Antibody recognition of a molybdopterin synthase sulfur carrier subunit

A helical arginine, met by both antibody chains at once, distinguishes the site considered here on the molybdopterin synthase sulfur carrier subunit from Thermoactinomycetaceae. The binder is an antibody Fv. All structures are predicted, and all effects on binding are computed from them rather than measured.

Target sequence: MIRILCFAEIGEKLGNSISITAVENMTVSALRRELGRQYPECRELIETCMIAVNQEYAREETIIGTKDEVALIPPISGG

Starting Fv: VH: QVQLVQSGGGLVKPGGSLRLSCAASGFTISKYTMSWIRQAPGKGLEWVSDIEAYFGRTEYADFVKGRLTISRDNVKNSMYLHMNSLRVEDTAVYYCARITSYSSVWGQGTLVTVSA VL: EIVMTQSPGTLSLSPGETATLSCRASQMVNYTILAWYQQRRGQAPRLLIYGGSDLATDTPDRFRGSGSGTDFILTISRLEPEDFAVYYCQYSYDGRYTFGQGTKLEIK

Predicted complex (target, then binder):
């Protein structure tokens, strides 16, 4: 399982902490896709979130393991 | 109403330069990774370059690195492909695209012809 | 460098039939980042399948992606006239994108 911290608007919609099943060689992009699949009502918001791995913003190809700290950080919303 | 409108193509001699433009409407361009993808006449799709959401980190295919430069203007909500030292092999329709993990939006394509 | 090789180059079928399009990677790839694109004649491409098997927005459920390792399949059931187009598989690795050369699905 990969634990994901959710901040601001995405935390309000998904909860402050969620988990997903890890797959072999899971990338940030694969994580984003799986989150959009499990939470289709939030798919667009998830796509615009920045993703941090171990407190650093990560590229879409970054590999994530079960011991990594992952965070979803939505963009500043208007208003 | 999400739309990408392209401009700036044309005919140019080898060694020449062009700037392709891609104007976004219906969304904020800086919130998404944006791509250039090209297609030579009668050939398949070939990825050219990306500019990432927010910080604007760029990536390039090996064949165009150093000659083509992607950039983004958040005020004009547009991105560009700055093309220099063009070769005949660069002749193609160039598409700008916003590709998310579940959908894609494409510009109409811009023809670049490099010919002596 | 990862090369994506598609087969067949051209597939001739009639509406109502089932198409099977293959995409082979030159080495083992992460299935969950493989995508398929459709390009109808005279149009820009569109994303069809992402994550190996998930339908993109507005993709009919007669489209199905599958595969593992180096071999990936796009299946199109009950072919409709609008399905006769060129199909590309696409893989991303190390911040780079690679398309296959395409399979043309044409009406018999």
């Amino acid at each position: 399982m990969i634990r994901i911290l959710c901040f601001a608007e995405i935390g309000e919609k998904l909860g402050n902490s969620i988990s997903i099943t890890a797959v072999e060689n899971m990338t940030v992009s694969a994580l984003r896709r799986e989150l959009g699949r499990q939470y289709p009502e939030c798919r667009e918001l998830i796509e615009t979130c920045m993703i941090a791995v171990n407190q650093e913003y990560a590229r879409e190809e970054t590999i994530i393991g079960t011991k990594d700290e992952v965070a979803l950080i939505p963009p500043i919303s208007g208003g | 109403q999400v739309q990408l409108v392209q401009s700036g193509g044309g005919l140019v001699k080898p060694g020449g330069s062009l700037r392709l433009s891609c104007a976004a409407s219906g969304f904020t361009i800086s919130k998404y990774t944006m791509s250039w993808i090209r297609q030579a006449p009668g050939k398949g799709l070939e990825w050219v370059s990306d500019i990432e959401a927010y910080f604007g980190r760029t990536e390039y295919a090996d064949f165009v690195k150093g000659r083509l430069t992607i950039s983004r203007d958040n005020v004009k909500n547009s991105m560009y492909l700055h093309m220099n030292s063009l070769r005949v092999e660069d002749t193609a329709v160039y598409y700008c695209a916003r590709i998310t993990s579940y959908s894609s939006v494409w510009g109409q394509g811009t023809l670049v012809t490099v010919s002596a | 460098e990862i090369v994506m090789t598609q087969s067949p180059g051209t597939l001739s079928l009639s509406p109502g039939e089932t198409a099977t399009l293959s995409c082979r990677a030159s080495q083992m790839v992460n299935y969950t980042i493989l995508a398929w694109y459709q390009q109808r004649r005279g149009q820009a491409p569109r994303l069809l399948i992402y994550g190996g098997s998930d339908l993109a927005t507005d993709t009919p459920d007669r489209f199905r992606g599958s595969g593992s390792g180096t071999d990936f399949i796009l299946t199109i059931s009950r072919l409709e006239p609008e399905d006769f187009a060129v199909y590309y598989c696409q893989y991303s690795y190390d911040g780079r994108y690679t398309f296959g050369q395409g399979t043309k699905l044409e009406i018999k």

Binder residues carry the prefix H: (heavy) or L: (light) and are numbered sequentially along each chain; target residues have no prefix. Initially, that arginine, Arg33, lies against H:Ser101, L:Ile33 and L:Tyr50. CDR-H3 also engages Glu47, while CDR-H1 and CDR-H2 cover Thr48, Met50, Tyr57, Arg59 and Pro75. Each mutant derives from, and is compared with, the best design so far, termed the incumbent.

1. Glutamate in place of L:Ile33, compared with the starting design, is predicted to enhance affinity. Isoleucine merely rests against Arg33, whereas glutamate forms a salt bridge with it and a hydrogen bond with Thr27, suggesting that a carboxylate better suits this polar patch. L:Asp54 also pairs with Arg37. The mutant becomes the incumbent.

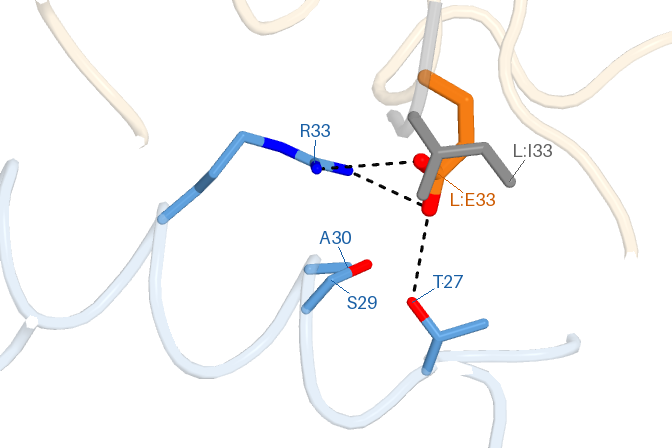
Glutamate (orange) in place of L:Ile33 (gray), with target residues Thr27, Ser29, Ala30 and Arg33 in blue. These views use one predicted model apiece and draw its polar contacts as dashes; the text follows the consensus of the predictions, so the two can differ.

2. If tyrosine replaces H:Glu59 and serines replace L:Thr32 and L:Gly95, the target is expected to find the binder a looser partner. L:Ser32 adds a hydrogen bond to Arg33, and L:Ser95 still only grazes Glu61. Losing the salt bridge between H:Glu59 and Arg59 may be the main cost, although L:Asp94 now pairs with that arginine. The incumbent stands.

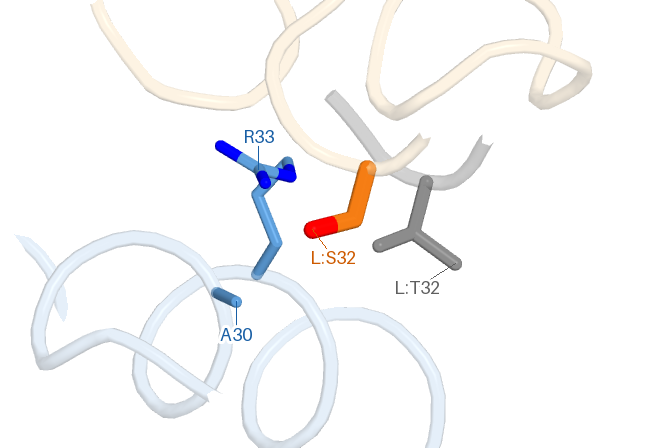
Serine in place of L:Thr32, beside Ala30 and Arg33.

3. Given phenylalanine in place of L:Thr32 and arginine in place of L:Tyr97, the mutant is expected to surpass the incumbent in binding. The backbone hydrogen bond to Arg33 persists, and the new ring settles against Val23, Asn25, Met26 and Ala30. Covering this largely nonpolar patch plausibly helps, though its effect cannot be separated from that of L:Arg97, which has no stable target contact. Elsewhere, H:Glu52 regains a salt bridge to Arg59, while L:Glu33 loses its own to Arg33. Both substitutions are carried forward.

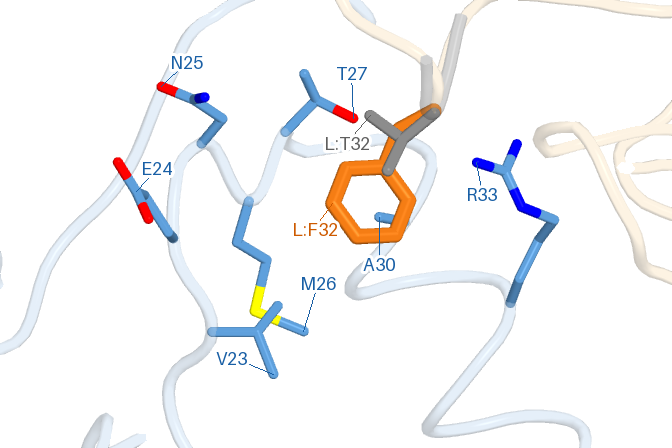
Phenylalanine in place of L:Thr32 near Val23, Asn25, Met26 and Ala30, with the old binder overlaid on the new pose.

4. Serine in place of H:Tyr102, with aspartate in place of L:Tyr50, makes the modelled Fv bind far worse. The aspartate gains a salt bridge to Arg33, but the serine scarcely reaches Arg43 and Glu47 and lacks the tyrosine's hydrogen bond to Glu44. H:Tyr32 and H:Thr100 also release Glu47. The new charge pair apparently cannot repay the lost aromatic surface, and neither substitution is kept.

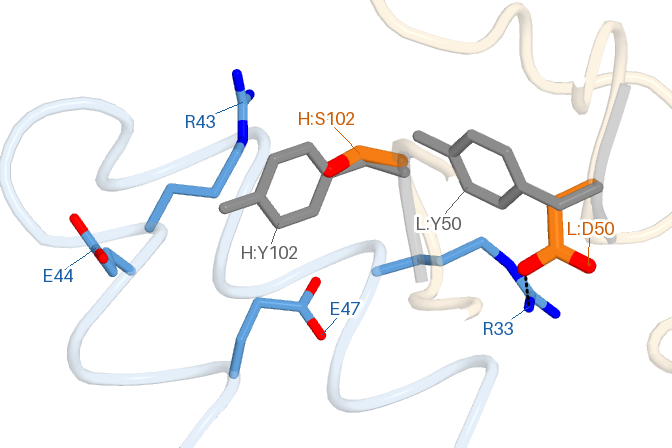
Serine in place of H:Tyr102 and aspartate in place of L:Tyr50, with Arg33, Arg43, Glu44 and Glu47.

5. Introducing tryptophan in place of H:Tyr54, proline in place of H:Glu59 and tyrosines in place of H:Ser101 and L:Phe32 is predicted to lower binding sharply. No reliable complex emerges, so the cause is uncertain. In the incumbent, the small H:Ser101 touches Arg33 and hydrogen-bonds to Glu47, where a ring may not fit; proline also removes a charge partner of Arg59. The mutant is discarded.

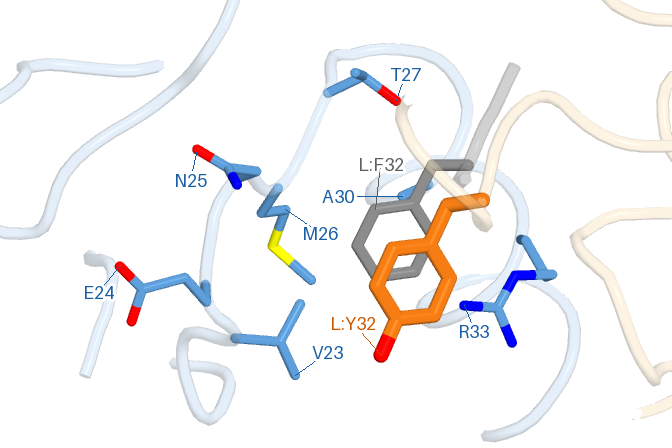
Tyrosine in place of L:Phe32, with Val23, Asn25, Met26 and Ala30.

6. After serine in place of H:Tyr32, tryptophan in place of H:Tyr102 and glutamates in place of L:Phe32 and L:Gly51, computed affinity is greatly reduced. The binder cannot be placed with confidence. Both replaced tyrosines hydrogen-bond to Glu44 in the incumbent, and a carboxylate would presumably suit the Val23 and Met26 patch poorly. The incumbent is retained.

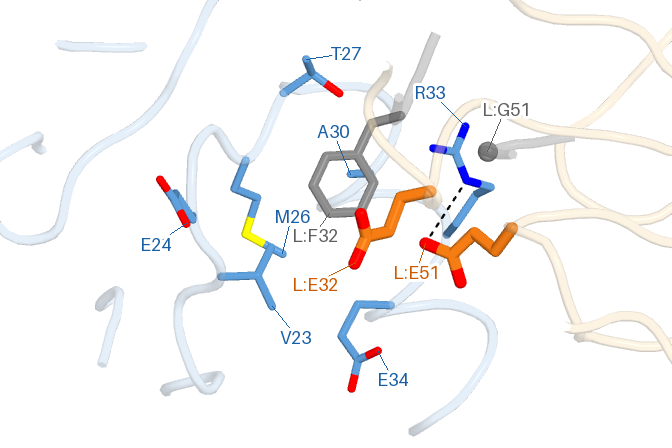
Glutamates in place of L:Phe32 and L:Gly51, with Val23, Met26, Arg33 and Glu34.

7. Tryptophan in place of H:Arg57, asparagine in place of H:Arg98 and glutamate in place of L:Gly95 are together predicted to reduce affinity. Tryptophan removes a positive charge near Arg59 and lies against it and Ala58, while H:Asn98 loses a marginal contact with Glu44. The pose shifts, setting L:Glu95 against Glu60 and Glu61 and H:Glu52 beside Glu60, and both tyrosine hydrogen bonds to Glu44 disappear. These losses and the clustered acids may outweigh new hydrogen bonds to the target backbone. Nothing is carried forward.

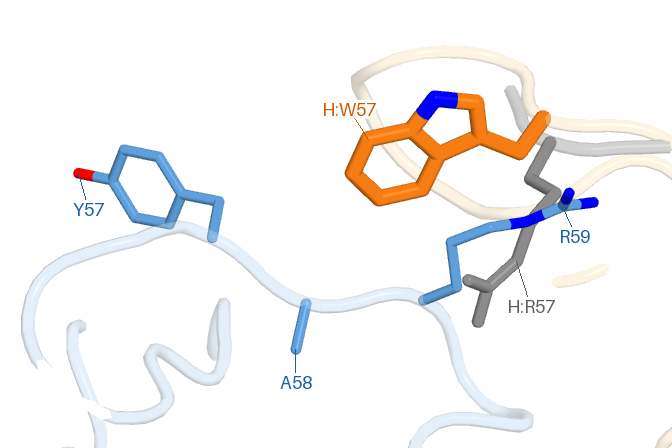
Tryptophan in place of H:Arg57 near Tyr57, Ala58 and Arg59, with the old binder overlaid on the new pose.

8. If the binder receives tyrosine in place of H:Phe55, glutamine in place of H:Glu59, histidine in place of H:Thr100 and alanine in place of L:Gly95, it is expected to be a much looser partner. Its orientation is unresolved, leaving no contacts to explain the result. Glutamine cannot preserve the salt bridge to Arg59, and histidine might crowd Glu47. The incumbent remains.

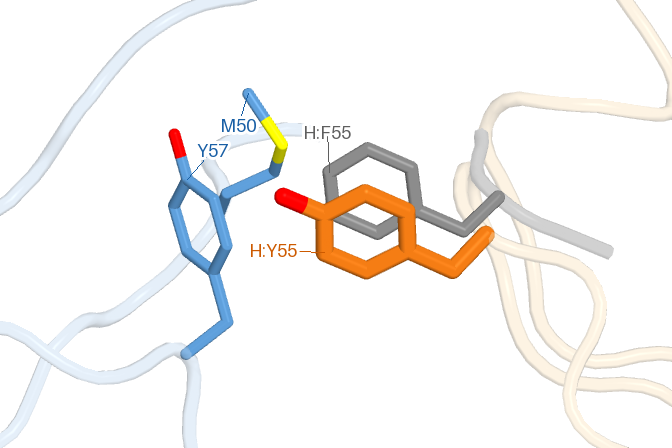
Tyrosine in place of H:Phe55, beside Met50 and Tyr57.

9. Given phenylalanine in place of H:Tyr102 and glycines in place of H:Lys31, L:Phe32 and L:Glu33, the mutant is expected to fall far short of the incumbent in binding. No dependable pose is found. The glycines remove side chains that cover Thr48 and Pro75, occupy the Met26 patch and hydrogen-bond to Thr27 and Ser29; they may also loosen the loops. The mutant is set aside.

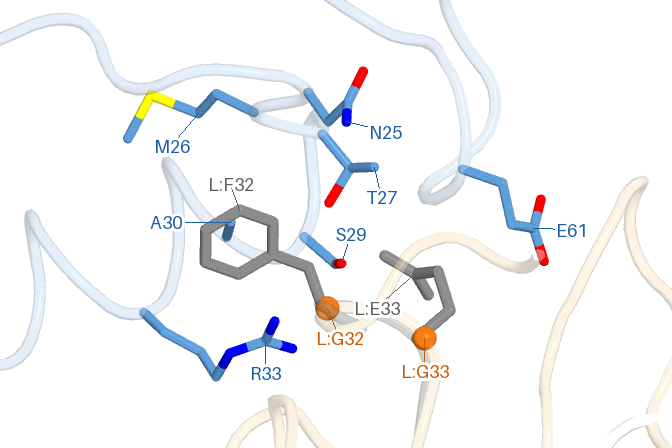
Glycines in place of L:Phe32 and L:Glu33 near Met26, Thr27 and Ser29, with the mutant overlaid on the earlier pose.

10. Arginines in place of H:Ser30 and H:Phe55, glycine in place of L:Phe32 and asparagine in place of L:Glu33 make the Fv bind far worse in the prediction. The geometry is again uncertain. A reasonable inference is that both chains lose nonpolar contact at once, the heavy at Met50 and Tyr57 and the light around Met26. The incumbent is unchanged.

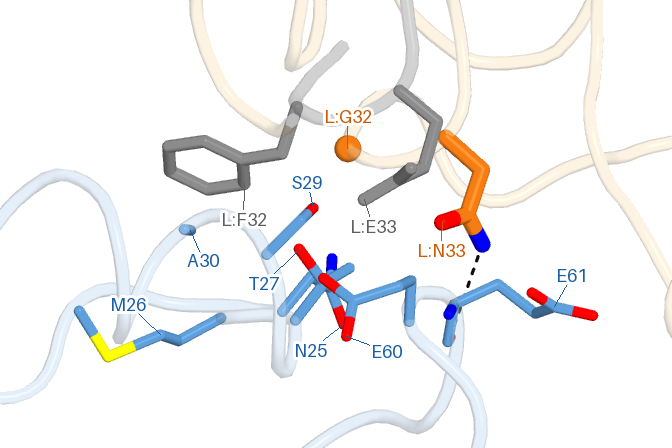
Glycine in place of L:Phe32 and asparagine in place of L:Glu33, with Met26, Thr27, Ser29 and Glu61.

11. Introducing leucine in place of H:Lys31, glycine in place of H:Ala53 and isoleucines in place of H:Phe55 and L:Val29 is predicted to raise binding. Leucine covers Thr48 and Pro75 as lysine does, but without a charge, and H:Ile55 keeps contact with Tyr57. Neither H:Gly53 nor L:Ile29 steadily touches the target. The contacts do not readily explain the gain, since H:Glu52 loses its salt bridge and H:Tyr54 leaves Thr48. All four substitutions enter the incumbent.

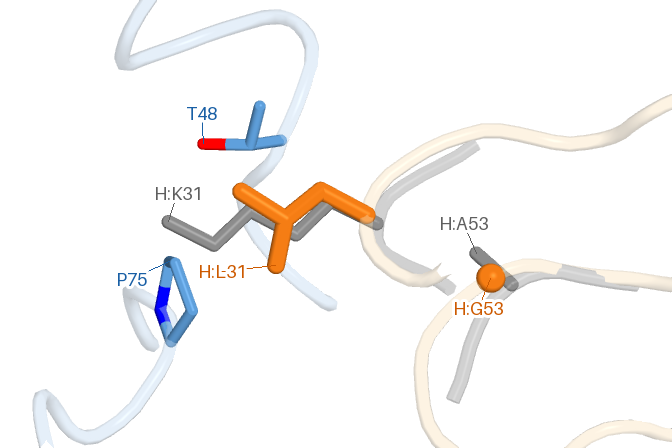
Leucine in place of H:Lys31 and glycine in place of H:Ala53, with Thr48 and Pro75.

12. After glycine in place of H:Arg57, aspartate in place of L:Glu33 and glutamine in place of L:Gly51, modelled affinity is much reduced. The binder adopts a different pose, with L:Asp33 and L:Gln51 near the target's terminal Gly79 and H:Gly57 out of contact. The shorter acid may fail to reach Thr27 and Ser29, or glutamine may crowd Arg33. None is retained.

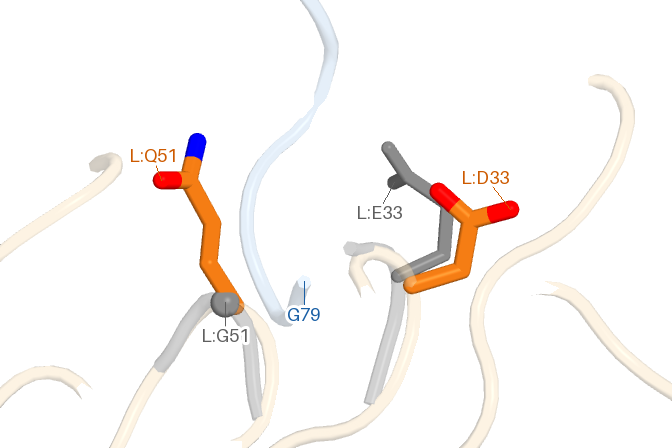
Aspartate in place of L:Glu33 and glutamine in place of L:Gly51 near Gly79, with the old binder overlaid on the new pose.

13. Threonines in place of H:Ser101 and L:Asp54, with serine in place of H:Tyr102, are predicted to reduce affinity severely. No trustworthy arrangement is obtained. Possible causes include the missing ring against Arg43 and Glu47, the missing acid opposite Arg37, and an added methyl group where H:Ser101 meets Arg33 and Glu47. The incumbent holds.

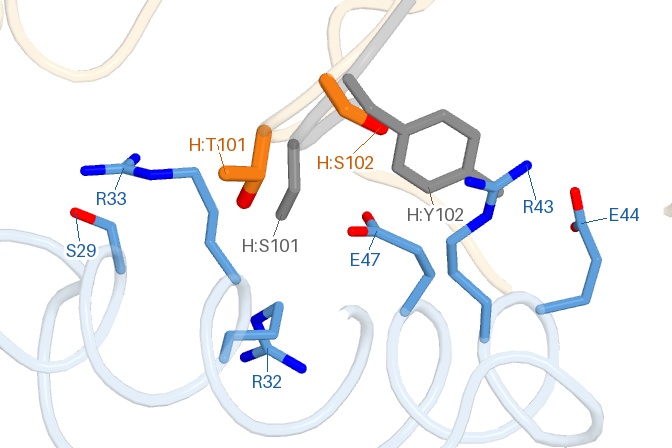
Threonine in place of H:Ser101 and serine in place of H:Tyr102 near Arg33, Arg43 and Glu47, with the mutant overlaid on the earlier pose.

14. If arginine is engineered in place of H:Tyr54, isoleucine in place of H:Thr58 and alanine in place of L:Gly52, the target is expected to find the binder a tighter partner. Arginine retains the tyrosine's contacts with Met50 and Pro75 and adds hydrogen bonds to the backbone of Thr48, Ile73 and Pro74. Its aliphatic stem and donor-rich tip seem suited to a nonpolar surface edged with carbonyls. The other new residues make no lasting target contact but may contribute indirectly, and H:Tyr102 exchanges Glu47 for Arg33. All three substitutions are adopted.

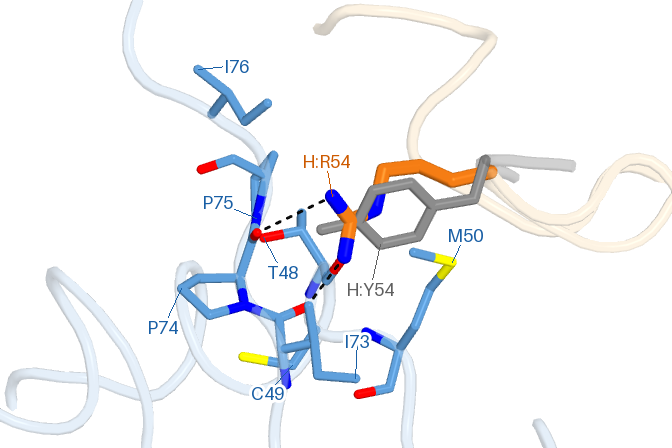
Arginine in place of H:Tyr54, with Thr48, Met50, Ile73, Pro74 and Pro75.

15. Given proline in place of H:Tyr32, valine in place of H:Ile55 and phenylalanine in place of L:Tyr50, binding is expected to fall far below the incumbent's. Valine still meets Met50 and Tyr57, and phenylalanine still meets Arg33. Suspicion therefore falls on proline, which forfeits the hydrogen bond to Glu44 and contact with Glu47 and Thr48. H:Tyr102 also releases Arg33, and L:Asp94 its salt bridge to Arg59. The mutant is dropped.

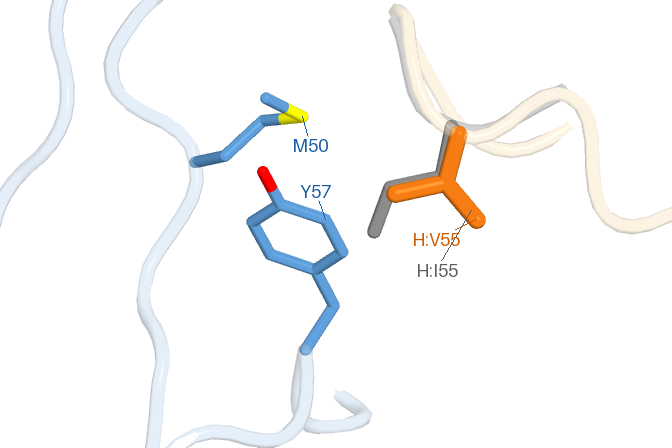
Valine in place of H:Ile55, beside Met50 and Tyr57.

16. Isoleucine in place of H:Thr100, asparagine in place of L:Gly51 and threonine in place of L:Ser92 make the modelled Fv bind much worse. Isoleucine stays against Glu47 and asparagine gains a hydrogen bond to Arg33, but L:Thr92 leaves Glu61. Hydrogen bonds from H:Tyr32 to Glu44 and H:Arg54 to Pro74 vanish, and H:Glu52 nears the like-charged Glu60. Added bulk perhaps disturbs the wider fit. The incumbent is kept.

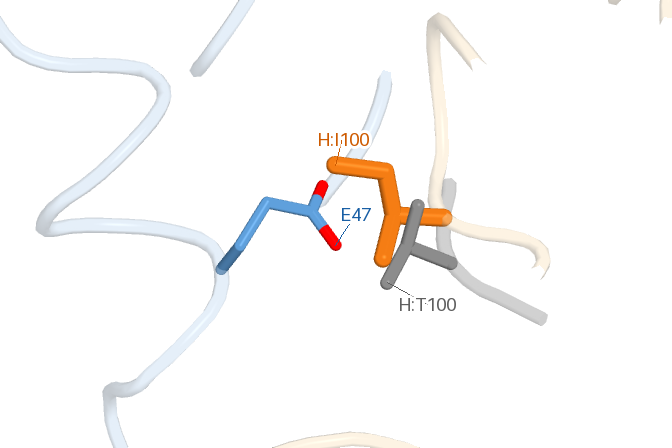
Isoleucine in place of H:Thr100, beside Glu47.

17. Introducing proline in place of H:Glu52, serine in place of H:Tyr102 and glycine in place of L:Asp54 is predicted to lower binding greatly. The complex is not confidently defined. Both acids only brush the target in the incumbent, whereas the tyrosine lies against Arg33, Gly36 and Arg43 and hydrogen-bonds to the backbone of Arg33 and Arg37. Its removal is a likely cause, although proline could also distort CDR-H2. These substitutions are rejected.

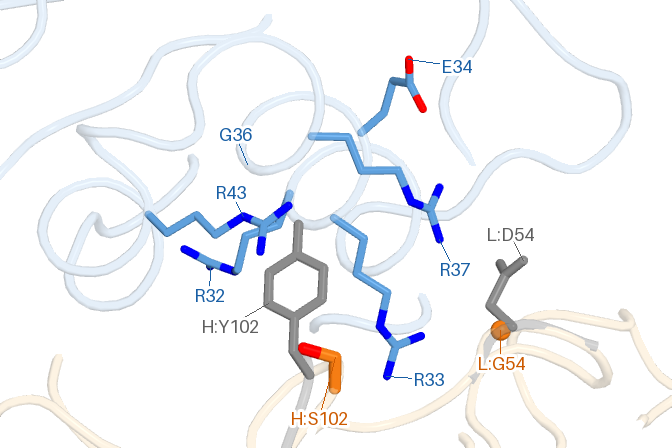
Serine in place of H:Tyr102 and glycine in place of L:Asp54 near Arg33, Gly36, Arg37 and Arg43, with the mutant overlaid on the earlier pose.

The best design overall is mutant 14, which also inherits the substitutions of mutants 1, 3 and 11. Its interface is confidently modelled, and it is predicted to bind far better than the starting Fv.

Final Fv: VH: QVQLVQSGGGLVKPGGSLRLSCAASGFTISLYTMSWIRQAPGKGLEWVSDIEGRIGRIEYADFVKGRLTISRDNVKNSMYLHMNSLRVEDTAVYYCARITSYSSVWGQGTLVTVSA VL: EIVMTQSPGTLSLSPGETATLSCRASQMINYFELAWYQQRRGQAPRLLIYGASDLATDTPDRFRGSGSGTDFILTISRLEPEDFAVYYCQYSYDGRRTFGQGTKLEIK

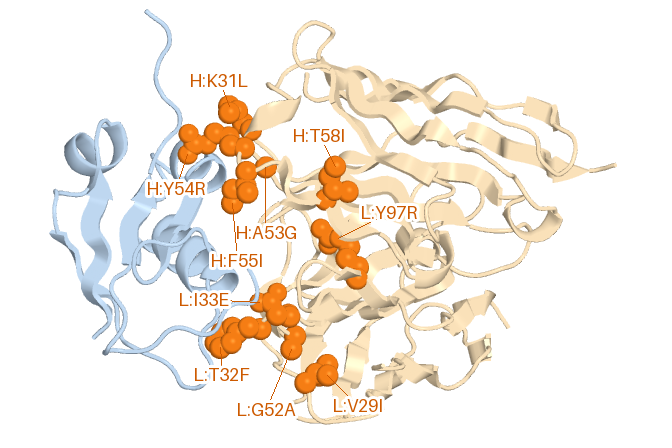
The whole final complex, with the target pale blue, the binder pale orange and side chains that differ from the start as orange spheres.

On the light chain, the predictions favor a nonpolar ring, L:Phe32, over Val23, Met26 and Ala30, followed by L:Glu33, whose carboxylate ultimately hydrogen-bonds to Thr27 and Ser29. Only that glutamate is tested alone, so the other preferences are inferred from combinations. On the heavy chain, they favor aliphatic H:Leu31 and H:Ile55 along Pro75, Met50 and Tyr57, with a long hydrogen-bond donor, H:Arg54, reaching the target backbone. The helical surface from Arg33 to Thr48 appears best served by aromatic H:Tyr32, H:Tyr102 and L:Tyr50 together with small, polar H:Thr100 and H:Ser101, while the acids H:Glu59 and L:Asp94 complement Arg59.

The predictions disfavor combinations that strip those aromatic rings, remove the charge of H:Glu59, enlarge L:Gly51, H:Thr100 or H:Ser101, or add another acid beside Glu60 and Glu61. A new salt bridge or hydrogen bond to Arg33 does not appear to compensate when established contacts are lost elsewhere.